# Fitting a minibinder to a DUF943 family protein

The surface this binder covers is mostly helical. It runs from a hydrophobic stretch near the target's N-terminus, across a second helix, to a few residues near the C-terminus. The target is a DUF943 family protein from Enterobacteriaceae, possibly a single domain of it. The binder has 64 residues, forming two helices joined by a loop.

Target sequence: MKNKFPVMLLCLFMIGAIYNFWTLRPVSILYVYSDGYGIVNLVVDHMPLTDRGKIGWYLAHREYIQSTYPLFPEIRHRYYVTNVGEGFTNQENSPHEDLRCFPAIDSKKNCVIKDYFLIVDENVNENTRFYVSDGEVEYQMMSEHKLEFIPRPEALQE

Starting binder: QEELKELMEEMMKLQKELLQFIAEFYEELDGGEYSPSYDDQLYYQQQDEMDFFKEFYQFMLESQ

Modelled complex:
Amino acid sequence: MKNKFPVMLLCLFMIGAIYNFWTLRPVSILYVYSDGYGIVNLVVDHMPLTDRGKIGWYLAHREYIQSTYPLFPEIRHRYYVTNVGEGFTNQENSPHEDLRCFPAIDSKKNCVIKDYFLIVDENVNENTRFYVSDGEVEYQMMSEHKLEFIPRPEALQE
Amino acid sequence: QEELKELMEEMMKLQKELLQFIAEFYEELDGGEYSPSYDDQLYYQQQDEMDFFKEFYQFMLESQ
């Protein structure tokens, strides 16, 4: 036991280092869709692996997003951060998949499989809300660095 | 034990320093005038890692 403990801690440290290099690498925003009325979809190549990591990424980019797509009090704003997965495709190549298609892309390959890393409700004078794990997990930002998990009744999840 | 607790605390400190170093490394590589800061991302990743180390420490205490 004692002779293996320092080796185990060294291995844990090295795994942590690899994890941090992998998860902190810059996210590439491959495509941005906006309907002009409050919906923005960011198609990205990856995101941090944990709920709080994903939320942290959004918060780091919030100012940039809002400088391009300002919030207005009379409408609802929702941002989707979508996994590009294996790339853009069309219905013929993905006949059994739930797709999100972007008509503004002038190509037959203008869809991605619906796989949202994060959904954000960002509205004027309201706390920011986050949905992760395919919308099954909700968090609310109560104040700077105060993220609260919002439990959902099991019956409402269906 | 006191020795185990001190070792875990040093590991947690080293991991936080490494996390900060990696974030600064990527910020320097991006180099752009409008590159986002890693501050919020780093804060939440540190919380995840501290939670993990706390669980690992409790596991080691229970397995003695």
């Amino acid at each position: 036991m004692k002779n293996k403990f320092p080796v185990m801690l060294l291995c844990l440290f090295m795994i942590g280092a690899i994890y941090n290099f992998w998860t902190l690498r810059p996210v590439s925003i491959l495509y941005v869709y906006s309907d002009g009325y409050g919906i923005v979809n960011l198609v990205v190549d990856h995101m941090p692996l944990t709920d709080r990591g994903k939320i942290g990424w959004y918060l780091a980019h919030r100012e940039y997003i809002q400088s391009t797509y300002p919030l207005f009090p009379e409408i609802r704003h929702r941002y989707y951060v979508t996994n590009v997965g294996e790339g853009f495709t069309n219905q013929e190549n993905s006949p059994h998949e739930d797709l999100r298609c972007f008509p503004a892309i002038d190509s037959k390959k203008n869809c991605v499989i619906k796989d949202y890393f994060l959904i954000v409700d960002e509205n004027v004078n309201e706390n920011t809300r986050f949905y992760v794990s395919d919308g099954e997990v909700e968090y609310q930002m109560m104040s700077e660095h105060k993220l609260e998990f919002i439990p959902r009744p099991e019956a409402l999840q269906e | 034990q006191e020795e185990l607790k001190e070792l875990m605390e040093e590991m947690m400190k080293l991991q936080k320093e490494l996390l900060q170093f990696i974030a600064e490394f990527y910020e320097e590589l991006d180099g752009g005038e409008y590159s986002p800061s890693y501050d919020d991302q780093l804060y939440y990743q540190q919380q995840d890692e501290m939670d993990f180390f706390k669980e690992f420490y409790q596991f080691m205490l229970e397995s003695q």

All structures and binding changes here are computed, not measured in the lab. Each mutant is built from, and compared with, the best design so far, called the working design. Residues belong to the binder unless labelled as the target's.

## L4R/Y44P

Would L4R/Y44P be predicted to bind any differently from the working design?

Result: Yes, far more weakly. Arg4 still meets target Phe5, but Pro44 keeps only target Arg52, losing the tyrosine's contacts with target Leu59 and Leu147. The pose shifts, perhaps because proline also disrupts the second helix.

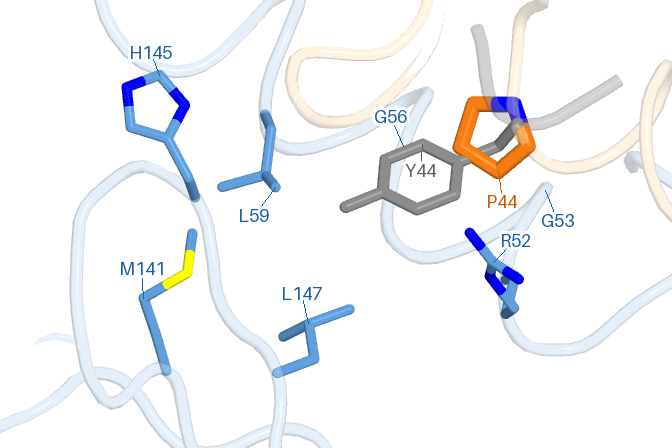
Y44P near target Arg52, Leu59 and Leu147, with the old side chain gray, the new one orange and target residues blue. Only one of the repeated predictions is pictured each time, with dashes for its possible hydrogen bonds; a bond that most other predictions lack is treated as absent in the text.

## F25I/Q41Y

Is F25I/Q41Y expected to keep, gain or lose binding?

Result: It is likely to lose a great deal. Ile25 gives up the aromatic contact with target Phe21. Tyr41 stays against target Leu24 and Trp57 but trades target Gly56 for Pro48, while Tyr38 and Gln45 lose target Leu24. The larger side chain may crowd this site.

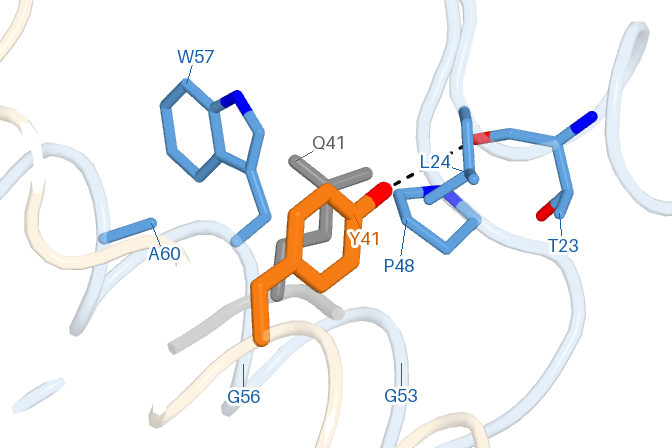
Q41Y among target Leu24, Pro48, Gly56 and Trp57.

## L14F/Y38F/F53L

For predicted binding, is L14F/Y38F/F53L an upgrade or a downgrade?

Result: A downgrade. Phe14 reaches target Phe13, but Met11, Gln15 and Leu18 lose it, suggesting displacement. Phe38 lacks the hydroxyl to hydrogen-bond with the backbone of target Leu24, and Leu53 no longer reaches target Leu12.

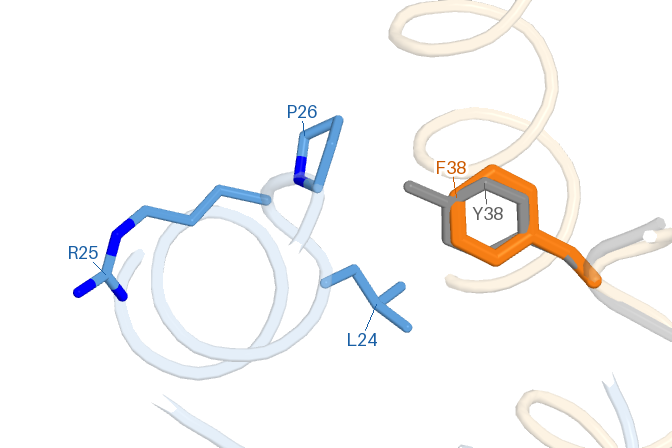
Y38F beside target Leu24, Arg25 and Pro26.

## L19F/Q41D/Y43H

Does L19F/Q41D/Y43H favour or disfavour binding in the model?

Result: It disfavours binding. Phe19 keeps the leucine's partners, but the shorter, charged Asp41 leaves target Leu24, Gly56 and Trp57 for target Leu59 and Ala60. His43 only grazes target His145, where tyrosine sat firmly.

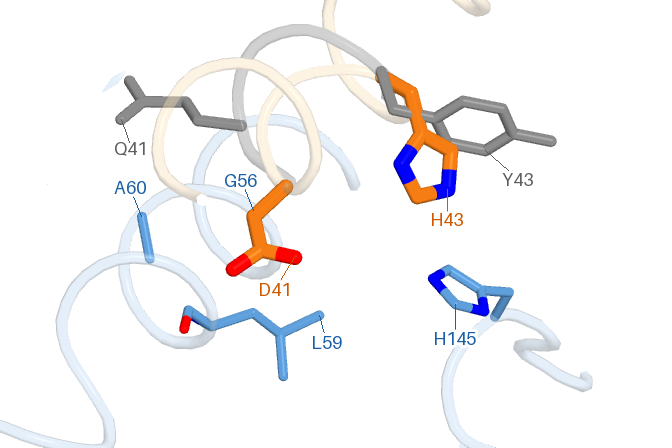
Q41D and Y43H near target Leu59, Ala60 and His145, with the old binder laid onto the new pose.

## I22K/Y26L/S37W

Would I22K/Y26L/S37W change how strongly the binder is predicted to bind?

Result: Yes, it binds far more weakly in the model, which cannot place it reliably. Ile22 and Tyr26 had covered target Phe21 and Leu24, with Tyr26 also hydrogen-bonding to the backbone of target Phe21. Adding charge and removing that ring plausibly spoils the fit, though bulky Trp37 near target Ala60 may contribute.

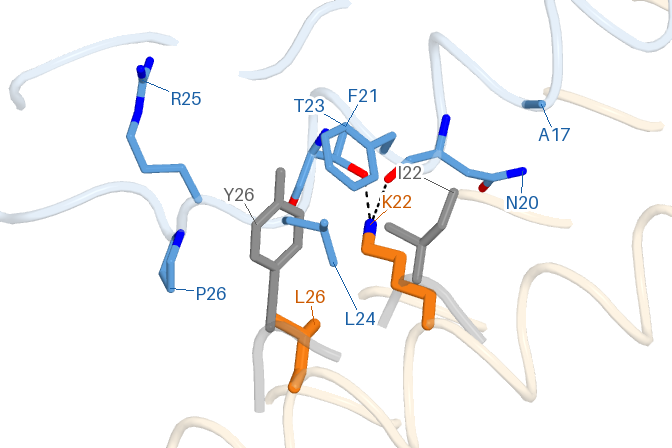
I22K and Y26L near target Phe21, Leu24, Arg25 and Pro26.

## L7H/F56M

Should we expect L7H/F56M to keep, gain or lose binding?

Result: It is likely to keep it, so the working design stands. His7 loses target Phe5 and only brushes target Leu9. Met56 loses target Met8 but holds target Leu12. Binder Met8 now reaches target Leu9, which may compensate.

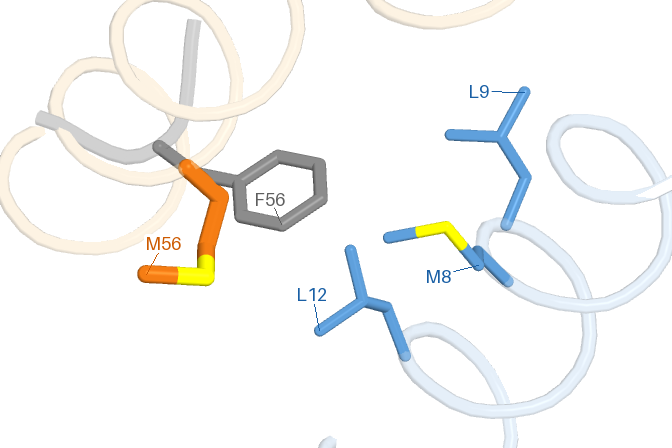
F56M beside target Met8, Leu9 and Leu12.

## Q45E/F52V

Is Q45E/F52V a predicted upgrade or downgrade?

Result: A downgrade. Gln45 hydrogen-bonded to target Asn20 and Thr23, whereas Glu45, which has no amide to donate from, holds neither bond. The smaller Val52 scarcely reaches target Leu12. Either loss could matter.

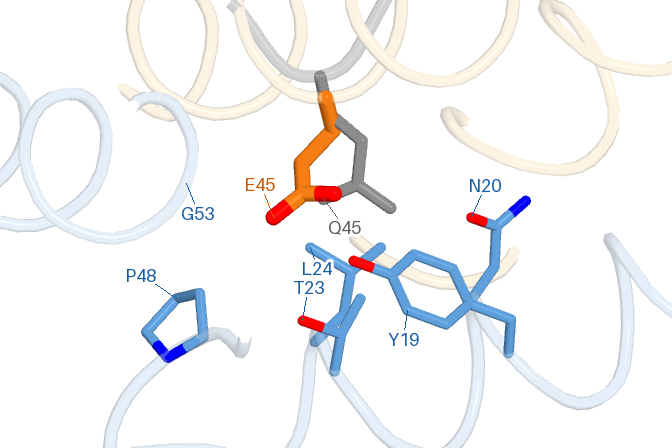
Q45E among target Asn20, Thr23 and Leu24.

## Y38F/Y44A/S63A

Is Y38F/Y44A/S63A computed to favour or disfavour binding?

Result: It disfavours binding. Ala44 is too short to span from target Arg52 to Leu59 and Leu147, and Phe38 again loses the bond to target Leu24. Position 63 stays clear of the target. New contacts between Gln47 and target Arg52 apparently do not make up the difference.

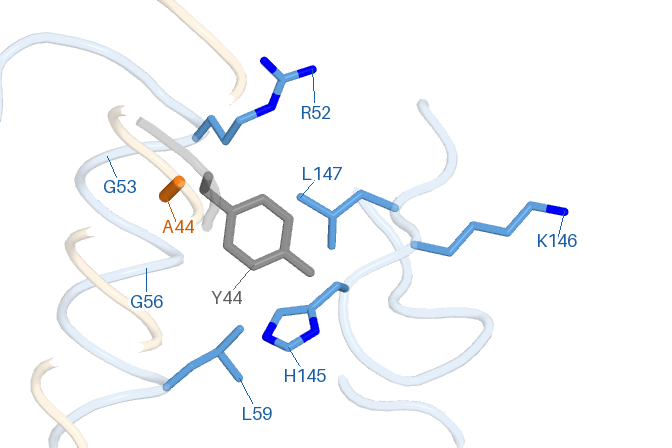
Y44A near target Arg52, Leu59 and Leu147.

## L14Q/F25G/Y44E

Would L14Q/F25G/Y44E alter the predicted strength of binding?

Result: Yes, it falls sharply, and no dependable complex emerges. Leu14 was marginal, but Phe25 lay against target Phe21, and glycine both removes that ring and tends to loosen helices. Glu44 brings charge to where tyrosine met the target's leucines, another plausible cost.

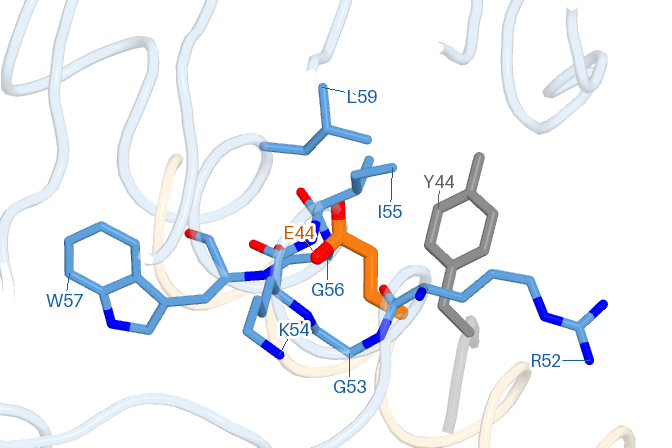
Y44E near target Arg52, Gly56 and Leu59, with the mutant laid onto the earlier design's pose.

## Y44N/Q47W/D48H

Is Y44N/Q47W/D48H likely to keep, gain or lose binding in the model?

Result: It is likely to lose heavily, and its placement is uncertain. Asp48 had formed a hydrogen bond to target Thr50 and a salt bridge with target Arg52, which histidine cannot reproduce in full. Asn44 removes the neighbouring ring and Trp47 adds bulk, so all three substitutions disturb the surroundings of one target arginine.

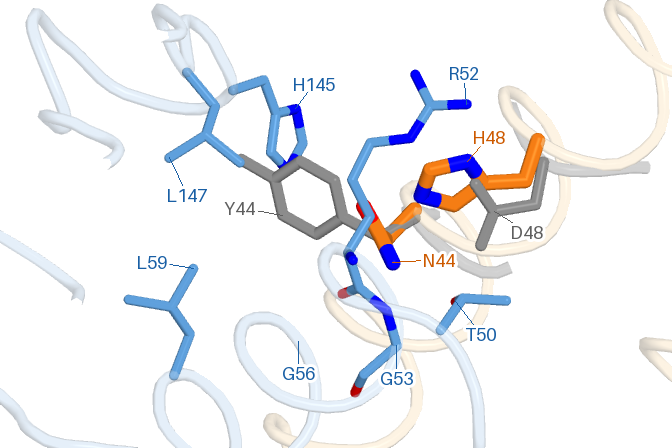
Y44N and D48H near target Thr50, Arg52 and Leu59, with the mutant laid onto the earlier design's pose.

## M8F/S35G/E49N

For computed binding, is M8F/S35G/E49N an upgrade or a downgrade?

Result: An upgrade, and it becomes the working design. Phe8 rests against target Leu9, which methionine only skimmed. Asn49 keeps the hydrogen bond to target Asn20 without a charge, and Gly35 makes no lasting contact. Better hydrophobic cover may help, but no substitution is tested alone. Tyr38 loses target Leu24 and Gln45 its bond to target Thr23, so both contacts appear dispensable.

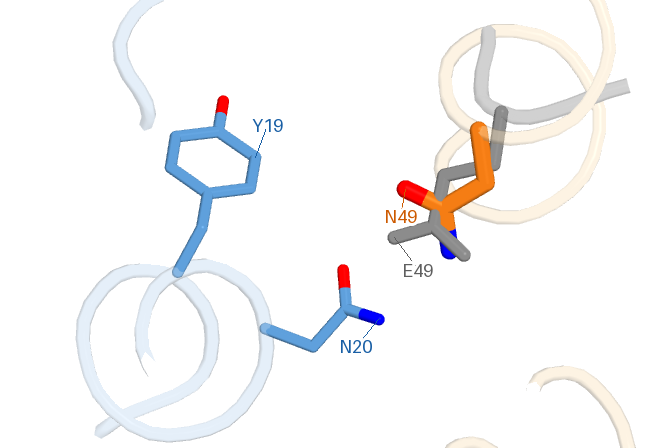
E49N beside target Tyr19 and Asn20.

## I22S/D30N/F53W

Do the predictions say I22S/D30N/F53W favours or disfavours binding?

Result: It disfavours binding. Small, polar Ser22 keeps target Phe21 but uncovers target Asn20 and Leu24. Asn30 loses the aspartate's hydrogen bond to target His61 and loosens from target Pro26. Trp53 keeps target Leu12 while swapping target Gly16 for Phe13.

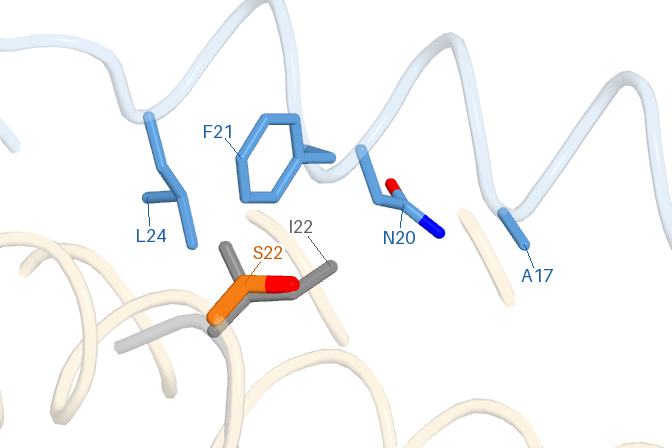
I22S near target Asn20, Phe21 and Leu24.

## L4Y/I22M/Q45D

Would L4Y/I22M/Q45D be expected to bind any differently?

Result: No, essentially no differently, and it is not carried forward. Tyr4 still covers target Phe5. Met22 keeps target Asn20 and Phe21 and trades target Leu24 for Ala17, suggesting that another sizeable hydrophobic residue can serve here. Asp45 drops the hydrogen bond to target Asn20 with no evident net cost.

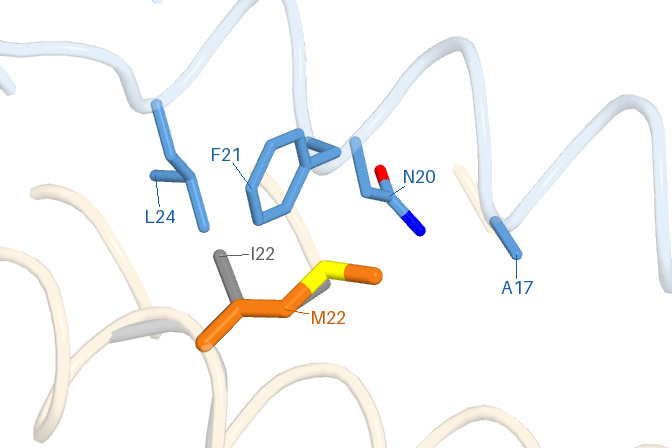
I22M among target Ala17, Asn20, Phe21 and Leu24.

## L4I/S37A/Q41N

Is L4I/S37A/Q41N predicted to keep, gain or lose binding?

Result: It is likely to lose a great deal. Ile4 keeps target Phe5, and Ala37 settles against target Ala60. Asn41, one carbon shorter than glutamine, only grazes target Leu24, Gly56 and Trp57, and Pro36 loses target His61. Reach at position 41 seems to matter even when the amide is kept.

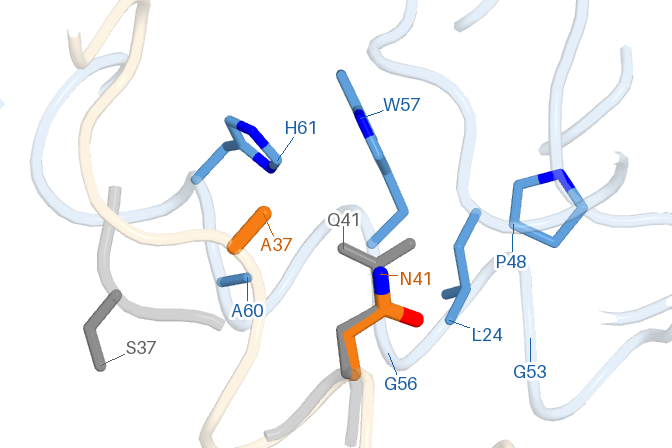
Q41N and S37A near target Leu24, Gly56, Trp57 and Ala60.

## Q15H/I22V/Y44L

Does the model make Q15H/I22V/Y44L an upgrade or a downgrade?

Result: A downgrade. His15 adds hydrogen bonds to target Asn20 and the backbone of target Gly16 and Ala17. However, Val22 loses target Asn20, and Leu44 trades target Leu59 for Ile55. The extra bonds may not repay the loss of side-chain bulk.

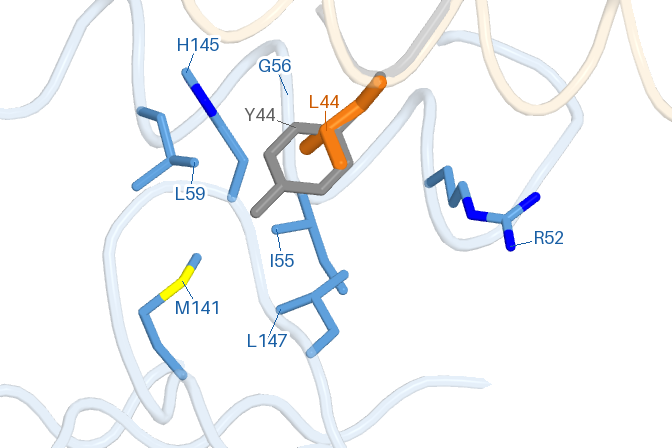
Y44L among target Arg52, Ile55, Leu59 and Leu147.

## Q15N/L19Y

Should Q15N/L19Y favour or disfavour predicted binding?

Result: It strongly disfavours binding. The shorter Asn15 keeps target Phe13 but loses target Gly16. Tyr19 meets target Asn20 as leucine did, while Gln45 moves its hydrogen bond from there to target Thr23. These modest changes do not fully explain so large a drop.

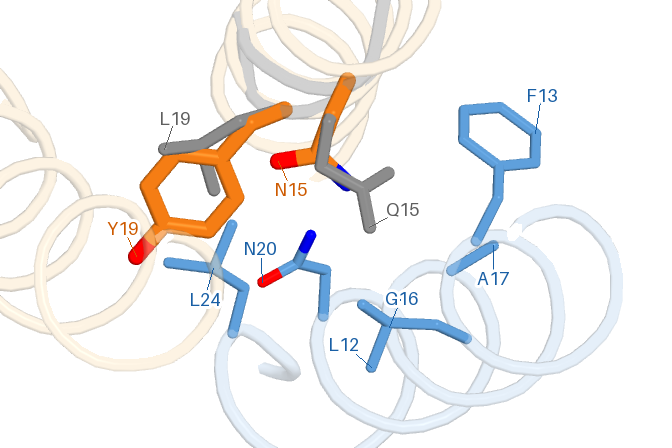
Q15N and L19Y near target Phe13, Gly16 and Asn20.

## Q15D/Q41F/Q64Y

Would Q15D/Q41F/Q64Y bind any differently in the prediction?

Result: Yes, far more weakly, with no trustworthy arrangement on the target. Asp15 puts a charge where glutamine lay against target Phe13 and Gly16. Phe41 may overfill the space beside target Trp57, as suspected for tyrosine. Tyr64 also changes a contact with target Phe5, so the cause cannot be isolated.

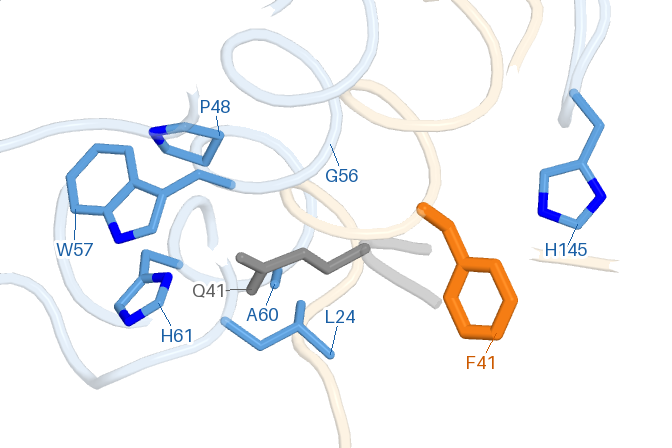
Q41F near target Leu24, Gly56 and Trp57, with the mutant laid onto the earlier design's pose.

## Q45N/K54Y

Is Q45N/K54Y expected to keep, gain or lose binding?

Result: It is likely to gain, and it becomes the working design. Asn45 keeps the hydrogen bond to target Asn20 and adds contact with target Leu24, so the shorter amide may fit more snugly. Position 54 has no lasting target contact before or after, though Tyr54 could help indirectly.

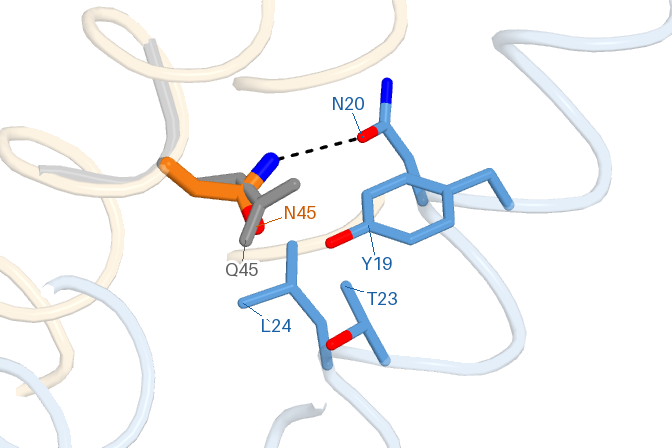
Q45N beside target Asn20, Thr23 and Leu24.

## The resulting design

The best design carries M8F/S35G/Q45N/E49N/K54Y. It is predicted to bind far better than the starting binder, with a confidently modelled interface.

Final binder: QEELKELFEEMMKLQKELLQFIAEFYEELDGGEYGPSYDDQLYYNQQDNMDFFYEFYQFMLESQ

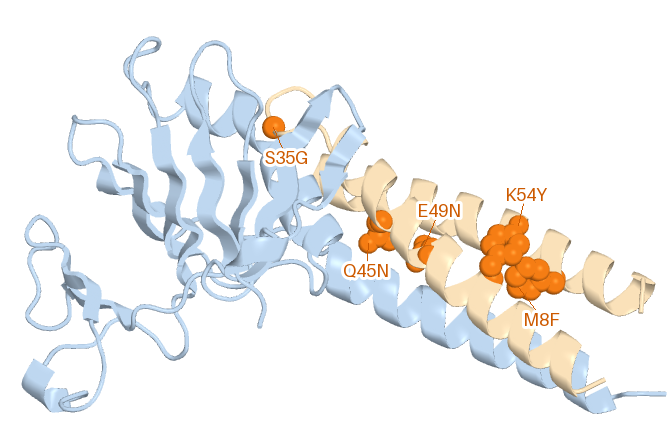
The whole final complex, with the target pale blue, the binder pale orange and side chains that differ from the start as orange spheres.

## What this target wants

Because substitutions came in groups, these preferences are inferences. The predictions favour hydrophobic cover along the target's N-terminal helix, from Leu4, Met11, Leu18, Phe52, Phe53, Phe56 and Met60, with some latitude at positions 4, 7 and 56. Around target Phe21 and Leu24, they favour isoleucine or methionine at 22 and the aromatics Phe25 and Tyr26.

They also favour keeping Gln41 against target Leu24, Gly56 and Trp57, Tyr44 across target Arg52, Leu59 and Leu147, and Gln15 against target Phe13 and Gly16. Every mutant altering one of these fares worse. Among polar contacts, the best model pairs Asp48 and Asp51 with target Arg52, Asp40 with target His145, and the neutral amides Asn45 and Asn49 with target Asn20.

The predictions argue against shortening Gln15 or Gln41, putting a ring at 41, removing the rings at 25 or 44, or placing a small or charged residue at 22.